Substitutions in a nanobody against a DUF1579 domain-containing protein

Target, a DUF1579 domain-containing protein: MTTTLALPPQHVEQMARLARFHRNVRWTGTIQPGSYGPGSPALTTIGEARYRTIQNGLWILGEHEQDVYLTDGTFVRHTQLHWIAGWDPETGEYQASTADSEGHFTFLTGHIAGRLLTFDSIGHPRLRTRLFWHVADAETMTWRTEVSVEGGPYELVERNVCTTL

Starting nanobody, numbered sequentially along the chain: QVQLQESGGGLVQAGGSLRLSCTTSGRISHHYIYSWFRQAPGEEREFVGAIFNINGVPYYADSVKGRFTISRDNAKNTFYLQMNSLKTEDTAVYYCAAQELFFFQFDEDPEYWGQGTQVTVSS

Predicted complex (target, then binder):
């Protein structure tokens, strides 16, 4: 009796491509002033993410955590997030979801272009969030978040420099 | 969810002072930004100022800097807008609001709003 479903070769290949961007990392970074509306201050970030493949290679599960500070070092928040990502053979895109410690759930779709993985949020009536992972080399990755409000231009809100754990 | 209720509005002469209160209840988190907005008839809603709940650090729109201050009393689940040196152009309905800081989602608009309190500054 077989307890494991074999994935089609294309699905295996796509998950292997996706996995190159899902490294165990620690990061530091910044959140731009104005990211929470007019007058909001710049913030700094420290975070970590750890990933593993689950459900016979169909999904990558991530556990993210992050602390945020004012630029003078004053603590602002700690948050946690579960990330699940995989390949959608019906659309030919990557798909992901997030569930965070503040109660938010978000769907995203994504694609890879060279060393850049991009995800775009779907479903929010006013906001479009775009996440970028850029793999510079074996030790260095960056990720950033841009947001479009009410169909406006995408603006940078957060940028992080990661090192592999 | 967070529930917000303003109090302290009313009529005041130009040059005077008024203190608004916003009492919060329901799901309370130190990760909130609490803020004040105002809206005059026929105008768009205008940001006045805000405070990070965790550290009590406020920030303000340029139009009110030096005249308005925001503070909080976490024991009473209340934050305040102290308005000094009031001008007729400060006349508006004032709203308190709250928003959470999220991992991947940056929303410029608060999720939770009070019902508003009228402030009228007479000459």
């Amino acid at each position: 009796m077989t307890t494991t479903l074999a994935l089609p070769p294309q699905h295996v290949e796509q998950m292997a491509r996706l996995a190159r961007f899902h490294r165990n990392v620690r990061w530091t970074g910044t959140i731009q002033p104005g990211s929470y509306g007019p007058g909001s201050p710049a913030l700094t970030t420290i975070g970590e993410a750890r990933y593993r493949t689950i459900q016979n290679g169909l999904w990558i599960l991530g556990e993210h955590e992050q602390d945020v500070y004012l630029t003078d070092g004053t603590f602002v928040r700690h948050t946690q997030l579960h990330w699940i990502a995989g390949w959608d053979p019906e659309t030919g895109e990557y798909q992901a979801s997030t569930a965070d410690s503040e109660g938010h759930f978000t769907f995203l779709t994504g694609h890879i272009a060279g060393r850049l993985l991009t995800f775009d949020s779907i479903g929010h009536p006013r906001l479009r969030t775009r996440l970028f992972w850029h793999v510079a080399d074996a030790e260095t990755m960056t990720w950033r978040t841009e947001v479009s409000v009410e169909g406006g231009p995408y603006e940078l809100v957060e940028r992080n420099v990661c090192t592999t754990l | 969810q967070v529930q917000l209720q303003e109090s302290g509005g009313g009529l005041v002469q130009a040059g005077g002072s008024l203190r608004l209160s916003c009492t919060t209840s329901g799901r309370i988190s130190h990760h909130y930004i609490y803020s004040w907005f105002r809206q005059a008839p026929g105008e768009e809603r205008e940001f006045v100022g805000a405070i990070f709940n965790i550290n009590g650090v406020p920030y303000y729109a340029d139009s009110v800097k030096g005249r308005f201050t925001i503070s909080r009393d976490n024991a009473k689940n209340t934050f305040y807008l102290q308005m000094n040196s009031l001008k007729t152009e400060d006349t508006a309905v004032y709203y308190c609001a709250a928003q959470e800081l999220f991992f991947f989602q940056f929303d410029e608009d608060p999720e939770y709003w009070g019902q508003g309190t009228q402030v009228t500054v007479s000459s």

All structures and binding outcomes described here are computed predictions, not measurements.

1. Problem: What does F52L, in the nanobody's CDR2, do to the starting design? Solution: It is predicted to be deleterious. Phe52 rests against the target's Pro41 and Val76, and with leucine there the nanobody cannot be placed reliably. The smaller side chain may fill this nonpolar spot less well. The starting sequence remains the working design.

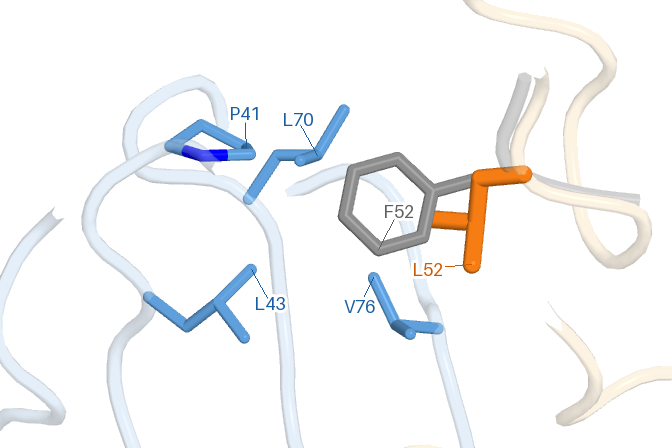
F52L laid onto the earlier design's pose, with the old side chain gray, the new one orange and target residues Pro41, Leu43, Leu70 and Val76 blue. In every panel, a dashed line is a polar contact in that particular model; the text goes by what most predictions agree on, which may be fewer bonds.

2. Problem: How does I54E, also in CDR2, fare? Solution: The modelled interaction gets stronger. Ile54 lies against target Phe75 and Val76, whereas Glu54 lies along target Arg77 and hydrogen-bonds to the His78 backbone. The nanobody's Asn55 also gains a bond to the backbone of target Val76. These polar contacts seem to outweigh the losses, which include the salt bridge from Asp109 to target Arg126. This mutant becomes the working design.

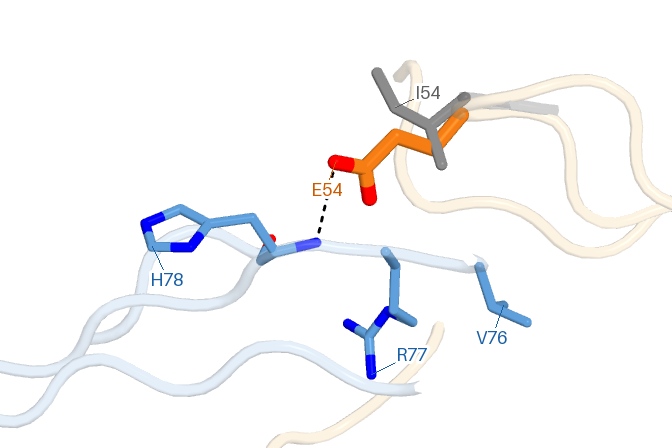
I54E near target Val76, Arg77 and His78, with the old binder laid onto the new pose.

3. Problem: What follows when F52I/F102S removes a ring from both CDR2 and CDR3? Solution: The pair is predicted to be neutral and is not kept. Phe52 contacts target Tyr36 and Val76, and Phe102 target His104, while their replacements only graze the surface. A new backbone hydrogen bond from nanobody Phe103 to target Glu102 may compensate.

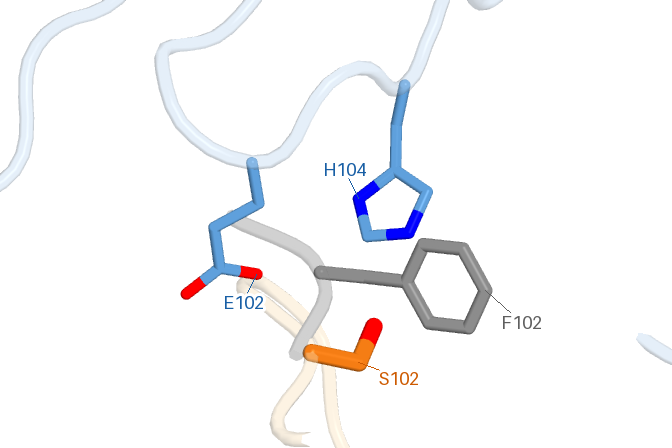
F102S beside target Glu102 and His104.

4. Problem: What is the effect of Y59L in CDR2? Solution: The calculation strongly disfavors it. Tyr59 lies across the target loop at Gly39, Ser40 and Pro41, and the mutant has no dependable binding arrangement. A broad, flat ring probably covers this stretch better than branched leucine can. Tyr59 stays.

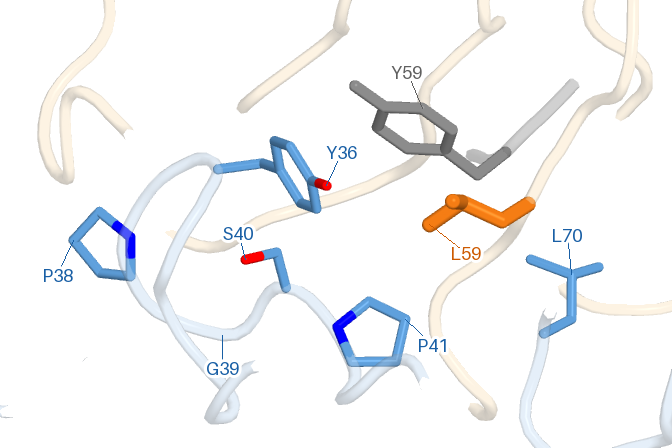
Y59L with target Tyr36, Pro38 to Pro41, and Leu70.

5. Problem: How does R27Y/F52R, spanning CDR1 and CDR2, compare with the working design? Solution: The modelled interaction gets much weaker, and the mutant is dropped. Nanobody Arg27 has no consistent contact to lose, but Phe52 meets target Tyr36 and Val76, where a charge may be poorly tolerated. The mutant's placement is uncertain, and neither substitution is tested alone.

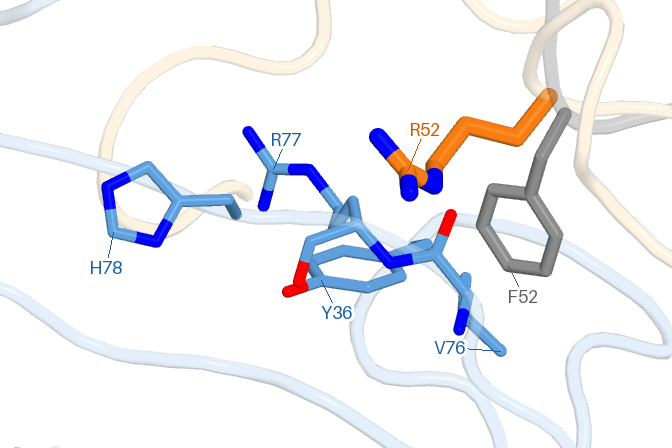
F52R laid onto the earlier design's pose, near target Tyr36, Val76, Arg77 and His78.

6. Problem: What comes of N53D/N55S in CDR2? Solution: The pair is favored by the calculation and joins the working design. Ser55 keeps the contact and hydrogen bond that Asn55 makes with target Val76, but not the bond to the Phe75 backbone. Nanobody position 53 has no lasting target partner before or after, so the contacts leave the gain unexplained.

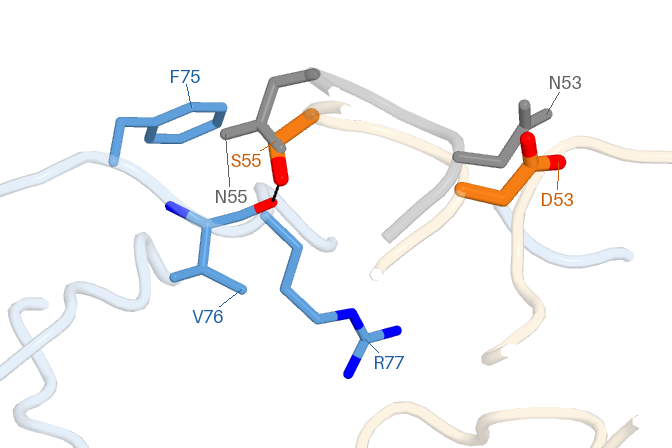
N53D/N55S alongside target Phe75, Val76 and Arg77.

7. Problem: What if S55I/L101I puts isoleucine into both CDR2 and CDR3? Solution: This is predicted to be deleterious and is not adopted. Ile55 touches target Phe75 but has no hydroxyl to bond with the Val76 backbone. Ile101 keeps target Arg77 and gains a backbone hydrogen bond to His104, yet loses leucine's contact with Tyr36. Either loss could contribute.

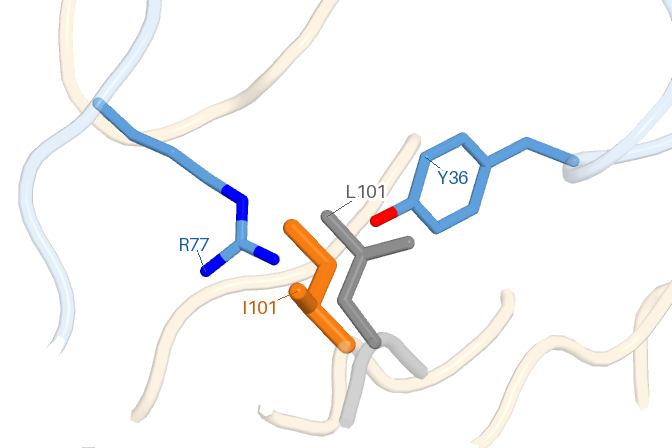
L101I next to target Tyr36 and Arg77.

8. Problem: How does the design respond to H31F/F106G, which changes CDR1 and CDR3? Solution: The modelled interaction is about as strong as before, so the working design stands. Phe31 meets target Glu102 just as histidine does. Gly106 gives up phenylalanine's contacts with target Leu127 and Val147 but forms a main-chain hydrogen bond with Ser35, possibly an even trade.

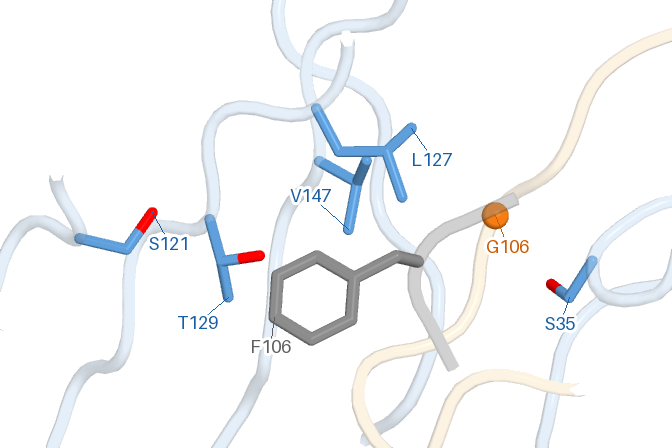
F106G among target Ser35, Ser121, Leu127, Thr129 and Val147.

9. Problem: What about the adjacent CDR3 substitutions F106G/D107H? Solution: They are predicted to be beneficial, and both are carried forward. Gly106 only brushes the target, and His107 settles against target Ser35 in place of aspartate's salt bridge with Arg126. Elsewhere, the nanobody's Gln99 gains a hydrogen bond to the backbone of target Tyr36, while its Glu54 and Phe103 reach target Phe75 and His64, respectively. Glycine may let the loop reseat, but its earlier pairing is neutral, and neither substitution can be credited alone.

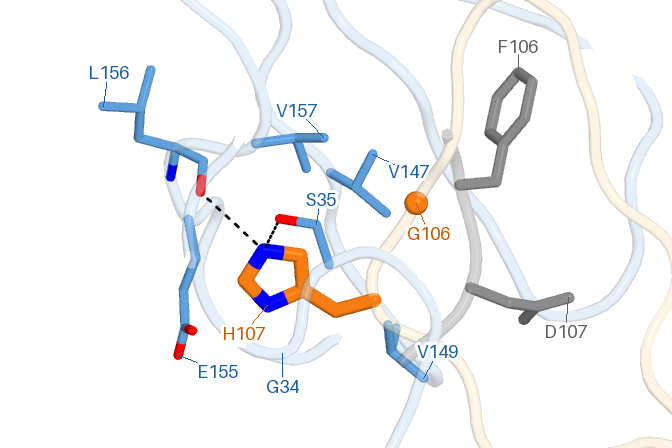
F106G/D107H with target residues including Gly34, Ser35, Val147 and Val157.

10. Problem: Where does H31F/F52V, in CDR1 and CDR2, rank? Solution: It is strongly disfavored by the calculation and is set aside. In the working design His31 touches target Glu102, and Phe52 target Tyr36 and Val76, but the mutant yields no trustworthy complex. Since H31F also occurs in a neutral mutant, the small valine is the likelier cause.

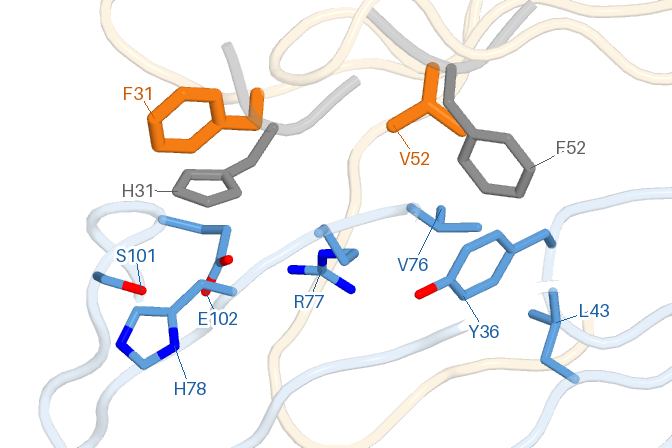
H31F/F52V with target residues including Tyr36, Val76 and Glu102.

11. Problem: What does a polar amide do in CDR2, as in Y59Q? Solution: The modelled interaction gets far weaker, and tyrosine is retained. The nanobody sits differently, with Gln59 against target Pro38 and Gly39 instead of Gly39, Ser40 and Pro41. Together with the leucine result, this suggests that the site needs tyrosine's shape, beyond simple polarity or hydrophobicity.

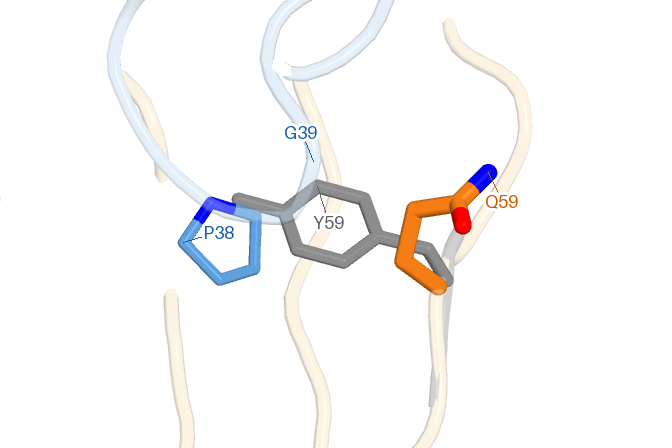
Y59Q near target Pro38 and Gly39, with the old binder laid onto the new pose.

12. Problem: How does E54H/F102I, in CDR2 and CDR3, turn out? Solution: The calculation disfavors it, leaving the working design unchanged. His54 still meets target Arg77 but loses Phe75 and the bond to the His78 backbone. Ile102 still meets target His104 but lacks the backbone hydrogen bond to Arg77. The missing bonds on this target strand plausibly explain the decline.

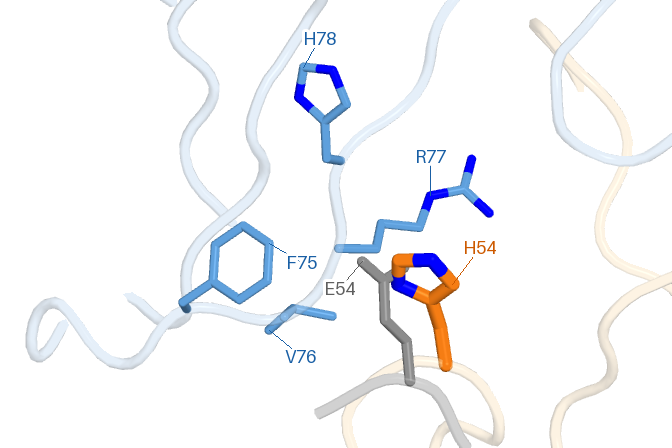
E54H beside target Phe75, Val76, Arg77 and His78.

13. Problem: What results from S29P/D109N, in CDR1 and CDR3? Solution: The mutant is predicted to be neutral and is not taken up. Pro29 loses serine's faint contact with target Glu102, although nanobody His30 and His31 gain hydrogen bonds to that residue. Asn109 skims target Pro38 as aspartate does. Both positions appear peripheral here.

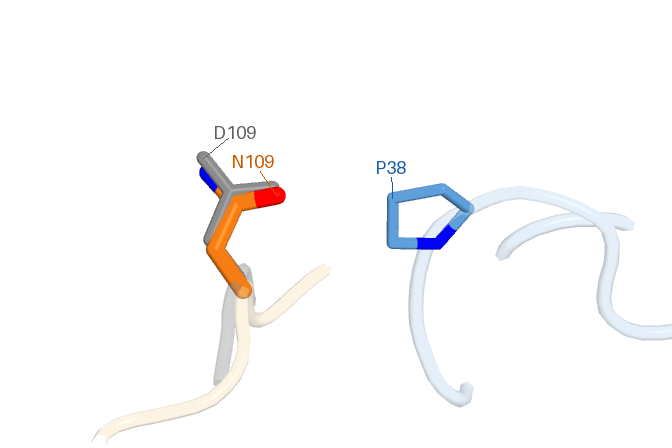
D109N near target Pro38.

14. Problem: What happens when F52N/F103I replaces phenylalanines in CDR2 and CDR3? Solution: The change is predicted to be highly deleterious and is discarded. Phe103 normally nestles among target His64, Gln66, Thr79, Gln80, Leu81 and Asp100, and Phe52 covers target Tyr36 and Val76. The mutant cannot be positioned with any certainty. Smaller side chains may underfill both sites, but their effects cannot be separated.

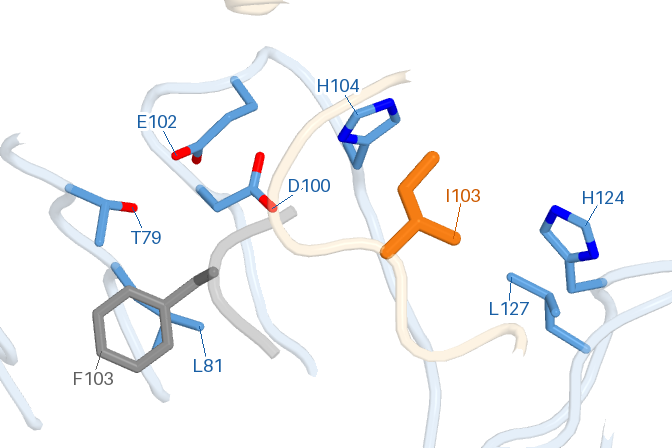
F103I laid onto the earlier design's pose, with target residues including Thr79, Leu81 and Asp100.

15. Problem: What is the outcome of making CDR3 more hydrophobic with Q105M/D109I? Solution: The modelled interaction hardly changes, and neither substitution is kept. Met105 trades glutamine's contact with target Tyr36 for Leu127, Thr129 and Val147, and Ile109 reaches target Val149 and Glu150. Losses elsewhere, including framework contacts with target Pro38 and Gly39, may cancel these gains.

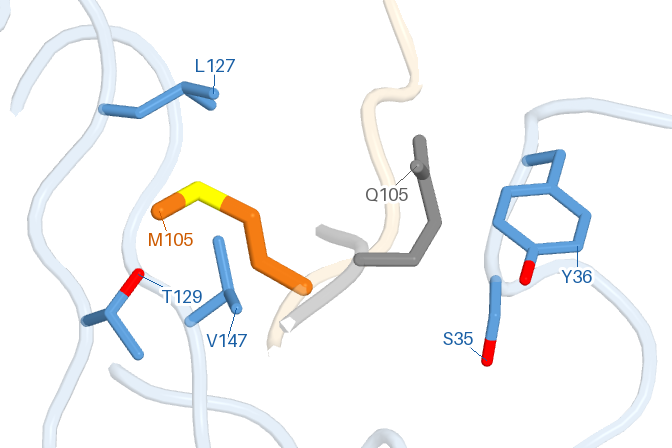
Q105M among target Ser35, Tyr36, Leu127, Thr129 and Val147.

16. Problem: How does a larger CDR3 side chain, L101Y, affect the design? Solution: The modelled interaction gets weaker, so leucine stays. Tyr101 keeps target Tyr36 and Arg77 and adds a backbone hydrogen bond to His104. However, nanobody Phe102 loses its bond to target Arg77, and Phe103 and Gln105 lose target Gln80 and Tyr36, respectively. The ring may displace its neighbours in the loop.

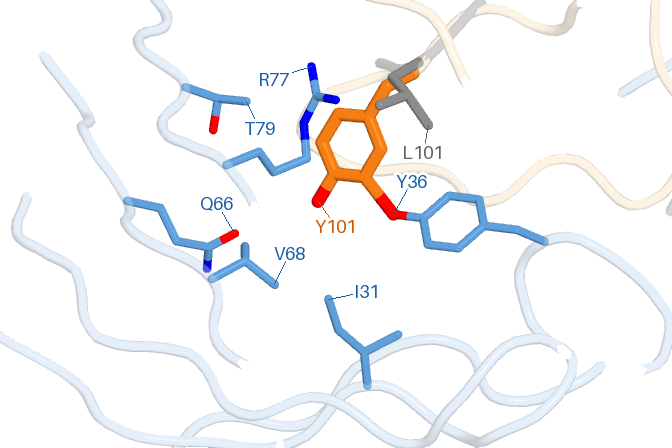
L101Y surrounded by target Ile31, Tyr36, Gln66, Val68, Arg77 and Thr79.

The best design overall is mutant 9, which carries N53D/I54E/N55S/F106G/D107H. It is strongly favored over the start, and its interface is predicted with confidence.

Final sequence: QVQLQESGGGLVQAGGSLRLSCTTSGRISHHYIYSWFRQAPGEEREFVGAIFDESGVPYYADSVKGRFTISRDNAKNTFYLQMNSLKTEDTAVYYCAAQELFFFQGHEDPEYWGQGTQVTVSS

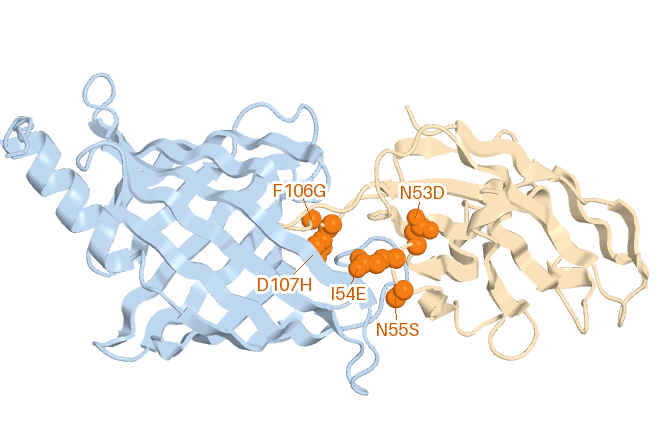
The whole final complex, with the target pale blue, the binder pale orange and the side chains that differ from the start as orange spheres.

In CDR2, the predictions favor aromatic packing combined with hydrogen bonds to the target's backbone. Tyr59 covers the target loop from Gly39 to Pro41, and Phe52 meets target Tyr36 and Val76. The polar Glu54 and Ser55 bond to the backbone of target His78 and Val76, respectively.

In CDR3, the favored design has a hydrophobic centre. Leu101 lies on target Tyr36 and Arg77, Phe103 occupies the site around target Thr79 and Leu81, and Phe104, which is never varied, meets target Leu81, Leu131 and Trp143. Further along, the calculation prefers Gly106 and His107 as a pair, with nanobody Glu108 and Glu111 forming salt bridges to target Arg126.

The predictions argue against leucine or glutamine at nanobody position 59, tyrosine at 101, and combinations that remove the hydrogen bonds made by positions 54 and 55. Replacing Phe52 is risky, since every such mutant except F52I/F102S is disfavored. Extra hydrophobic contact at nanobody positions 105 and 109 brings no predicted advantage.